Redesigning a nanobody against an Aeromonas caviae transposase

The target, an IS200/IS605 family transposase from Aeromonas caviae: SRHAAYALHVHLVFITKYRKPILGDLHHASFSQCAAEVCRDFGAELKECDGEADHVHMLIEYAPTVQLSVLVISLKAVTSRRLRYDFLDLRGAYSKPVLWT

The starting nanobody, numbered sequentially along its chain: QVQLVESGGGSVQAGGSLRLSCAASGSTLSDYVIGWFRQAPGKEREGVAALLGISGAAYYADSVKGRFTVSLDNAKNTVYLQMNSLKPEDTALYYCAALRRGSGTFSNADGYDYWGQGTQVTVSA

Co-folded model of the target and the binder:
Amino acid sequence: SRHAAYALHVHLVFITKYRKPILGDLHHASFSQCAAEVCRDFGAELKECDGEADHVHMLIEYAPTVQLSVLVISLKAVTSRRLRYDFLDLRGAYSKPVLWT
Amino acid sequence: QVQLVESGGGSVQAGGSLRLSCAASGSTLSDYVIGWFRQAPGKEREGVAALLGISGAAYYADSVKGRFTVSLDNAKNTVYLQMNSLKPEDTALYYCAALRRGSGTFSNADGYDYWGQGTQVTVSA
Repeated sequence: SRHAAYALHVHLVFITKYRKPILGDLHHASFSQCAAEVCRDFGAELKECDGEADHVHMLIEYAPTVQLSVLVISLKAVTSRRLRYDFLDLRGAYSKPVLWT
Repeated sequence: QVQLVESGGGSVQAGGSLRLSCAASGSTLSDYVIGWFRQAPGKEREGVAALLGISGAAYYADSVKGRFTVSLDNAKNTVYLQMNSLKPEDTALYYCAALRRGSGTFSNADGYDYWGQGTQVTVSA
């Protein structure tokens, strides 16, 4: 049909396992960079990314063809692995290889 | 223990470029978060950039994004700060610092364990 571009938006909040207040400035910056890459891979765009010590909030713009549930799963898996690889304090915060609830 | 020595400071005109070096000895930088800080006269020391030695990921203060680039040369165990499009506001004593624990806070100088002596950057209008 016509070229009508729908821009869907979603607010996502990832909460640290057990709501531990462990996220600092570098963790948030690294998360944002990683999340933006994952979004681009899905044909989506990370518009905003902020948060506090126990959570990250994202505003994501995406096309209707993006399967949101798959994007969310990928965001959680990839960011958990990358942040835990890069930051010893996050790796040591939990006994298992987890980061998000 | 790691020892840090900065070099490359100097005087330039606004719009110019400088590259600062932070040479490390005693340990490999891959185990550290490396931060660049600066302190202008009468101001508190502020974080400028940080680099995770293990992954090479870099982070920047808003005031320098797009103008400064931090990088790591593992073979020389040296971190560089490439400063382009310099402004008079960039005038400061620049320090390299290292933190072993991988803290998530790059802008808080109190969190860094090892410091260089600093190198002066002066940008004329």

None of these binders has been made or tested; all structures and binding effects are computed predictions.

Variant 1. The binder receives Val33Pro, Ile54Val and Gly104Ala, in its binding loops CDR1, CDR2 and CDR3 respectively. The original residues' contacts are unknown, because the starting design cannot be placed reliably on the target. The modelled interaction gets weaker. Placement remains uncertain, and no single mutation can be blamed.

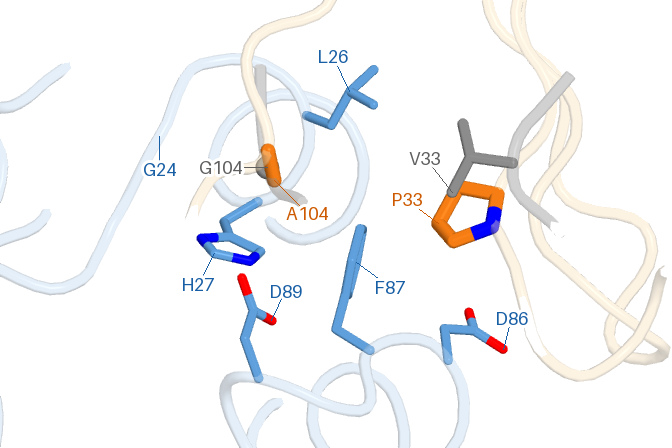
Gly104Ala and Val33Pro are shown with target Leu26, His27 and Phe87, with old side chains gray, new ones orange and target residues blue. Dashes in these pictures mark polar contacts in a single prediction; a bond that most other predictions lack is treated as absent in the text.

Variant 2. Val33Thr changes CDR1 of the starting design, where valine has no assignable contacts. The modelled interaction gets stronger, making this the best design so far. The binder now has a defined position, with Thr33 grazing target Leu26. Threonine keeps valine's branched shape but swaps a methyl for a hydroxyl; so faint a contact hardly explains the gain.

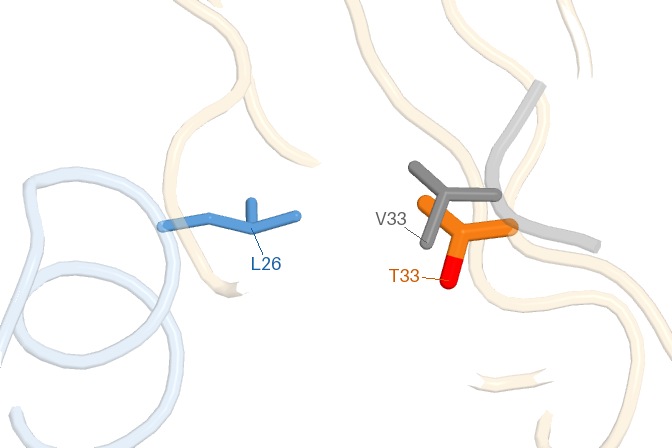
Val33Thr is shown with target Leu26.

Variant 3. Ala57Val enlarges a CDR2 residue that just reaches target Gln33. The modelled interaction is about as strong as before, so alanine stays. Valine rests against target Ala29 and Ser30, and binder Gly102 and Gly104 gain backbone hydrogen bonds to target Asp89. However, binder Tyr59 leaves target Leu26, Ala29 and Ser30 for Asp25, so gains and losses may cancel.

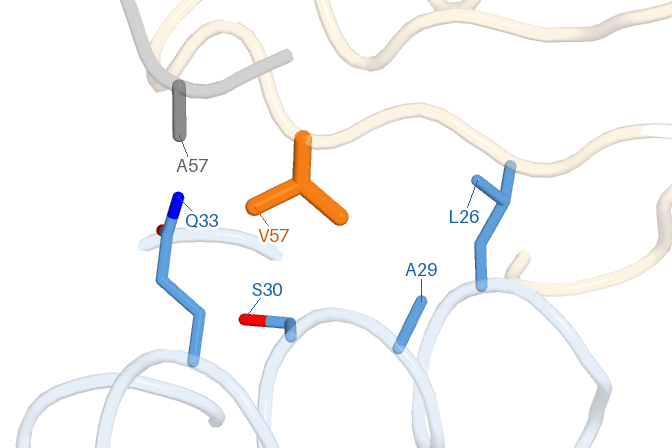
Ala57Val is shown with target Ala29, Ser30 and Gln33.

Variant 4. Gly104Lys replaces a CDR3 glycine whose backbone hydrogen-bonds to target Asp25, Leu26 and His27. This weakens the modelled interaction. No dependable binding position emerges, perhaps because a long, positive side chain fits poorly where the two backbones meet.

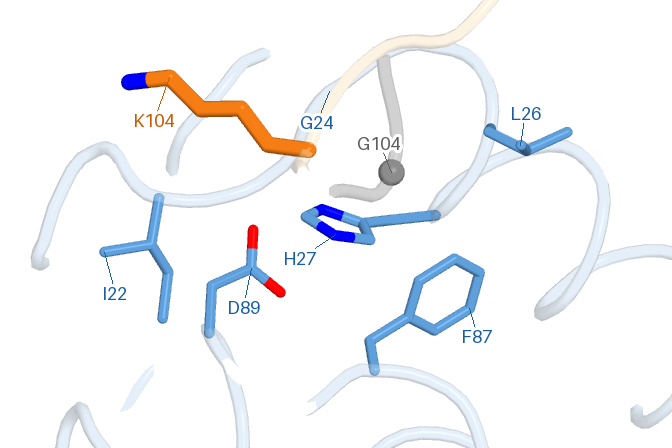
Gly104Lys is shown with target Leu26, His27, Phe87 and Asp89.

Variant 5. Gly104Leu puts a hydrophobic side chain on the same binder position, whose backbone bonds to target Asp25 through His27. The modelled interaction comes out weaker. The new contacts are uncertain, but leucine is uncharged, so bulk may be the problem it shares with lysine.

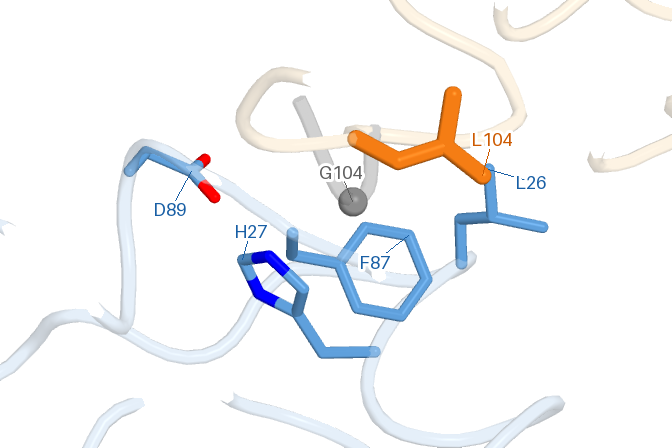
Gly104Leu is overlaid on the earlier pose, with target Leu26, His27, Phe87 and Asp89.

Variant 6. Leu52Phe and Ser55Thr in CDR2 accompany Gly104Pro in CDR3. Beforehand, Leu52 lies against target Asp86 and Phe87, Ser55 brushes Asp86, and Gly104 makes its backbone bonds. Together they give a weaker modelled interaction. The binder's position becomes unclear; the larger phenylalanine could crowd the target, but the three effects cannot be separated here.

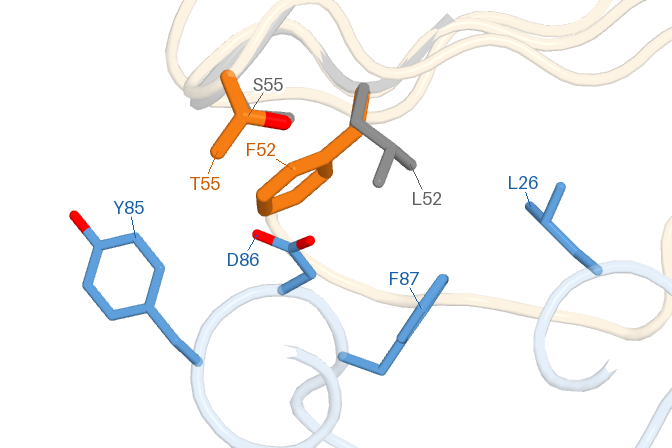
Leu52Phe and Ser55Thr are overlaid on the earlier pose, with target Tyr85, Asp86 and Phe87.

Variant 7. Ser107Pro alters a CDR3 serine that hydrogen-bonds to target Asp25 through both backbone and side chain. The modelled interaction weakens. No contacts can be trusted, but proline lacks both the hydroxyl and the backbone NH, and its ring may distort the loop.

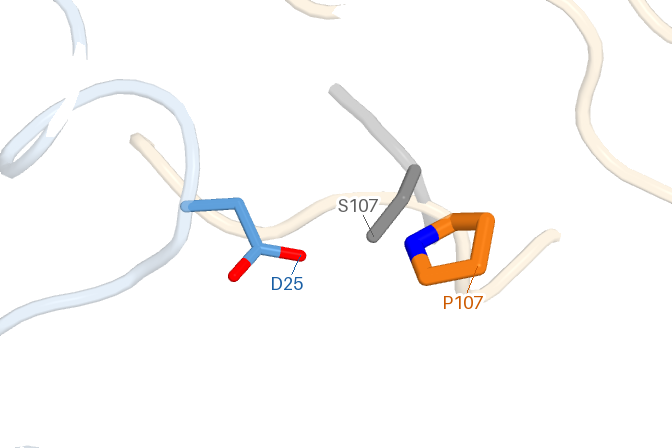
Ser107Pro is shown with target Asp25.

Variant 8. Ala58Arg in CDR2 joins Gly102Asp and Ser107Gly in CDR3. Ala58 lightly touches target Gln33, Gly102 skims target Phe87 and Asp89, and Ser107 bonds to target Asp25. The result is a weaker modelled interaction, with no settled placement. Repulsion between the new aspartate and Asp89 is one possible cause, and a floppier loop another.

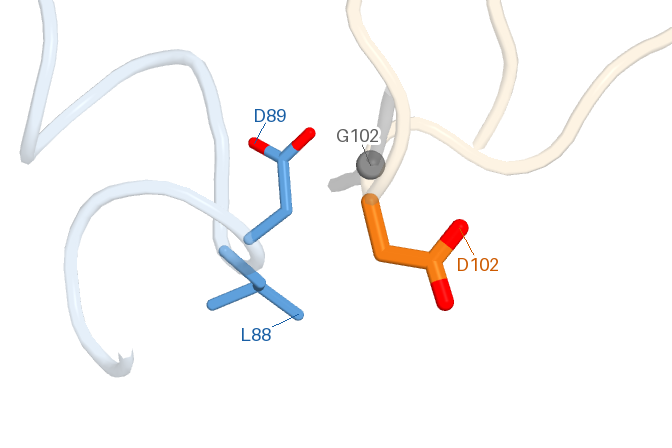
Gly102Asp is shown with target Leu88 and Asp89.

Variant 9. Ser55Tyr brings an aromatic ring to the CDR2 position that brushes target Asp86. The modelled interaction gets much weaker. The binder cannot be placed with confidence; a rigid, neutral ring may be ill suited to this charged patch.

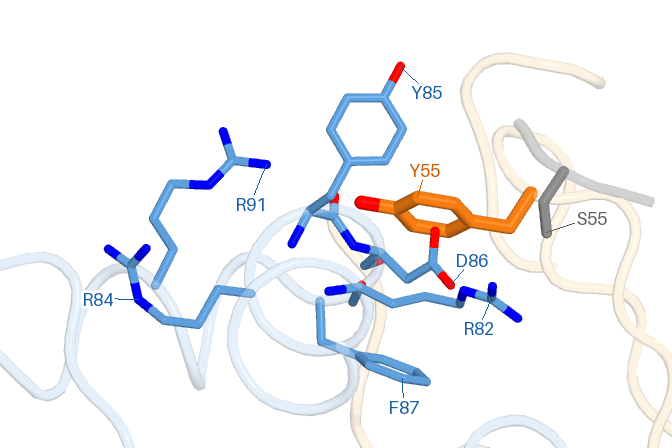
Ser55Tyr is overlaid on the earlier pose, with target Arg82, Tyr85 and Asp86.

Variant 10. Ser55Asn swaps the same binder serine, at the edge of target Asp86, for a small amide. The modelled interaction loses strength, and the contacts are unresolved. Polarity alone seems insufficient here, and asparagine offers no charge to complement the aspartate.

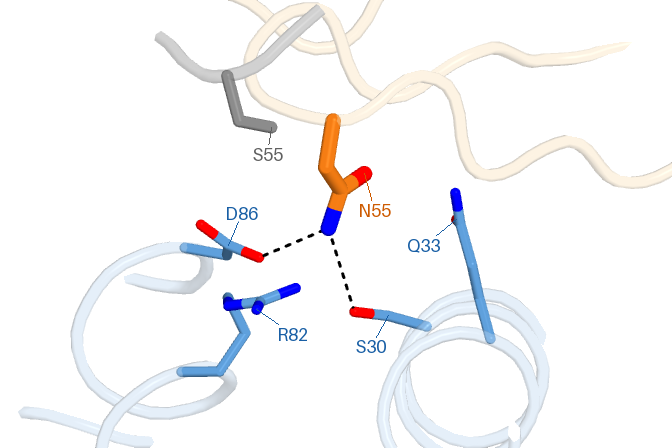
Ser55Asn is shown with target Gln33, Arg82 and Asp86.

Variant 11. Gly104Pro, now alone, replaces the CDR3 glycine bonded to target Asp25, Leu26 and His27. The modelled interaction hardly changes, and glycine is retained. Proline makes no lasting contact, and binder Ala50 and Tyr59 lose some packing. New contacts may compensate: binder Leu52, Ala57 and Tyr59 meet target Leu26, Ser30 and Asp25 respectively. The loss in variant 6 therefore probably involves its CDR2 mutations.

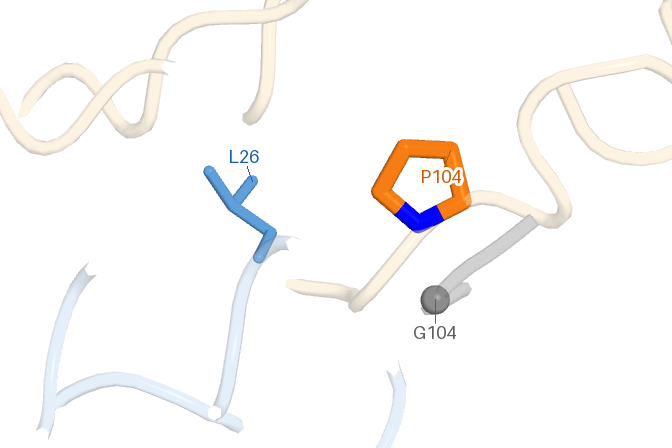
Gly104Pro is shown with target Leu26, with the old binder overlaid on the new pose.

Variant 12. Leu99Asp puts a negative charge in place of a hydrophobic CDR3 residue that has no consistent target contact. The modelled interaction strengthens, and Asp99 joins Thr33 in the best design so far. Aspartate makes no consistent contact either, so the interface offers no explanation, though an effect on loop shape is possible.

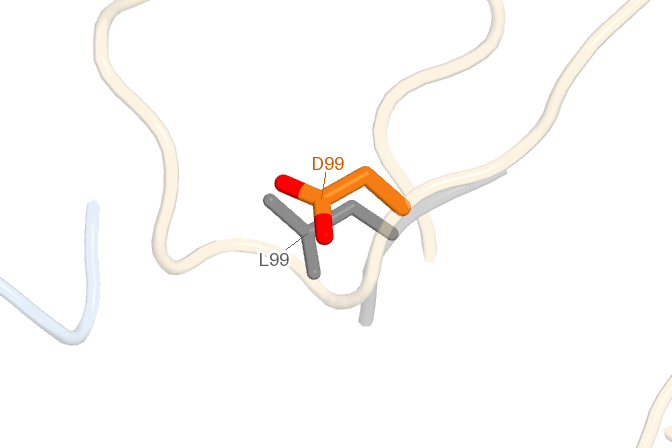
Leu99Asp is shown, with no target residue near enough to draw.

Variant 13. Tyr59Leu replaces a CDR2 tyrosine that lies across target Leu26, Ala29, Ser30 and Gln33 and hydrogen-bonds to Ser30. A much weaker modelled interaction follows, without a reliable binding position. Leucine has no hydroxyl and probably cannot cover this helix face as the broad ring does.

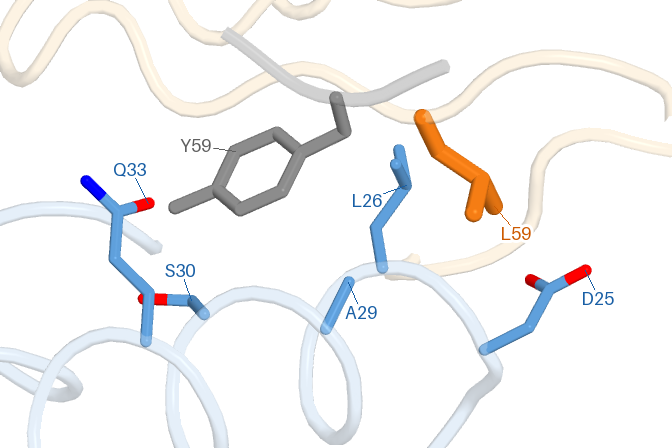
Tyr59Leu is shown with target Leu26, Ala29, Ser30 and Gln33.

Variant 14. Ser55Arg and Ala57Val in CDR2 come with Thr105Asn in CDR3. Ser55 brushes target Asp86, Ala57 now has no stable contact, and Thr105 grazes target Asp25 and Leu26. The modelled interaction grows stronger, and all three are carried forward. Arg55 forms a salt bridge with target Asp86 and lies against Arg82 despite their like charges. Val57 covers target Ala29, Ser30 and Gln33, while Asn105 has no steady partner. Binder Gly104 gains a bond to target Asp89, binder Tyr59 shifts from Leu26 to Asp25, and binder Ile54 leaves target Tyr85 and Asp86. The salt bridge and helix packing plausibly help, but no single mutation can be credited.

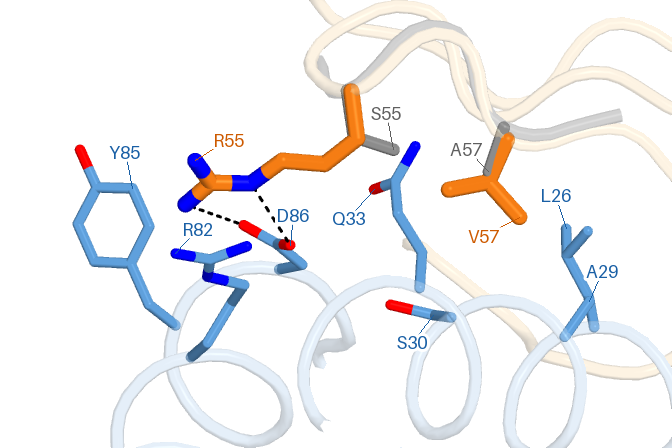
Ser55Arg and Ala57Val are shown with target Ala29, Ser30, Gln33, Arg82 and Asp86, with the old binder overlaid on the new pose.

Variant 15. Val57Ile adds one carbon to the CDR2 residue covering target Ala29, Ser30 and Gln33. The modelled interaction holds about level, so valine stays. Isoleucine touches the same three residues, and binder Ile54 regains target Tyr85 and Asp86. Valine apparently already supplies the useful packing.

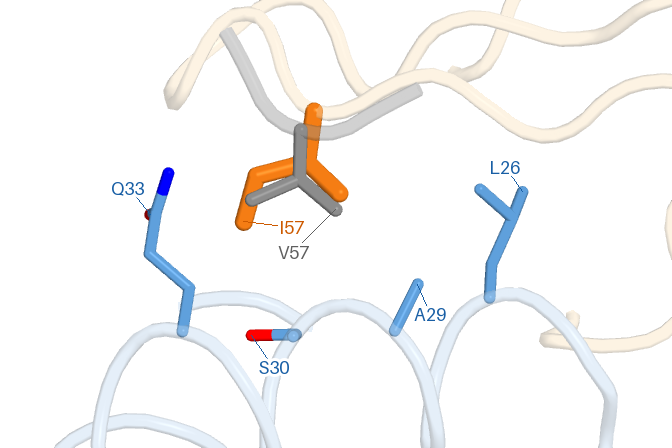
Val57Ile is shown with target Ala29, Ser30 and Gln33.

Variant 16. Gly104Asp changes the CDR3 glycine, whose backbone now bonds to target Leu26, His27 and Asp89. There is little change in the modelled interaction, and glycine remains. Aspartate trades those bonds for packing against target Gly24 and His27, perhaps an even exchange for a compact, polar side chain.

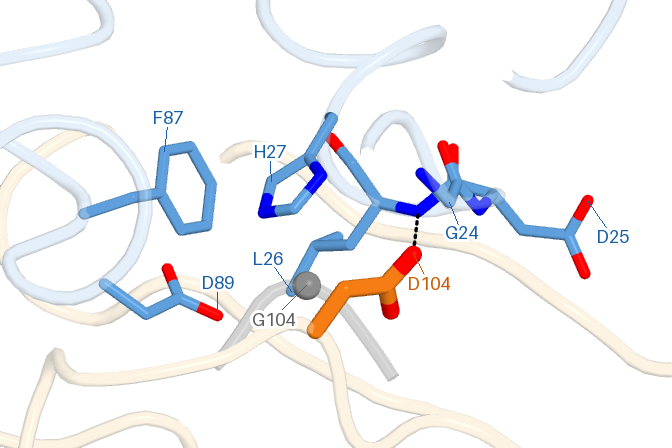
Gly104Asp is shown with target Gly24, Leu26, His27 and Asp89.

Variant 17. Ser107Asp replaces a CDR3 serine that by now has no persistent target contact. The modelled interaction gets stronger, and the mutation is kept. Asp107 sits near target Asp25, a pairing of like charges that does not explain the gain. Binder Phe106 newly meets target Leu26, so a shift in the loop may be responsible.

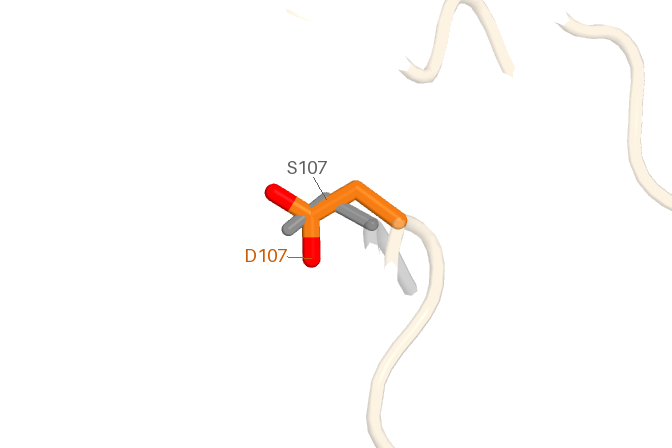
Ser107Asp is shown without any target residue in the view.

The best design overall is variant 17, which carries Val33Thr, Ser55Arg, Ala57Val, Leu99Asp, Thr105Asn and Ser107Asp. Its modelled interaction is much stronger than the starting design's, although confidence in the interface is only moderate.

Its sequence: QVQLVESGGGSVQAGGSLRLSCAASGSTLSDYTIGWFRQAPGKEREGVAALLGIRGVAYYADSVKGRFTVSLDNAKNTVYLQMNSLKPEDTALYYCAADRRGSGNFDNADGYDYWGQGTQVTVSA

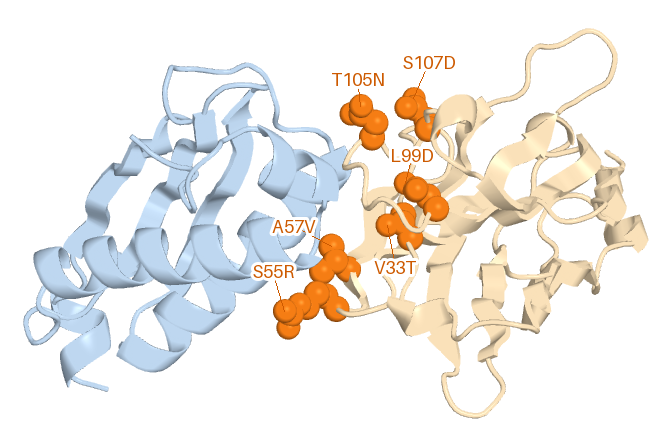
The final complex has the target in pale blue, the binder in pale orange and the mutated side chains as orange spheres.

The predictions favor a binder that spans two stretches of this target, Asp25 to Gln33 and Arg82 to Asp89. In CDR2, that means tyrosine at 59 against target Asp25 and Leu26, a modest hydrophobic side chain at 57 along the helix, and leucine at 52 against Asp86 and Phe87. Arginine at 55 pairs with target Asp86, though its benefit is never isolated. In CDR3, Phe106 packs against target Asp25 and Leu26, while the backbones of Arg101 and Gly104 supply hydrogen bonds. Threonine at binder position 33 and aspartates at 99 and 107 are also favored, for reasons their own contacts leave unclear.

On the binder, the predictions argue most strongly against leucine at 59 and tyrosine at 55. They also disfavor asparagine at 55, proline at 107, and lysine or leucine at 104, where proline and aspartate are tolerated without gain.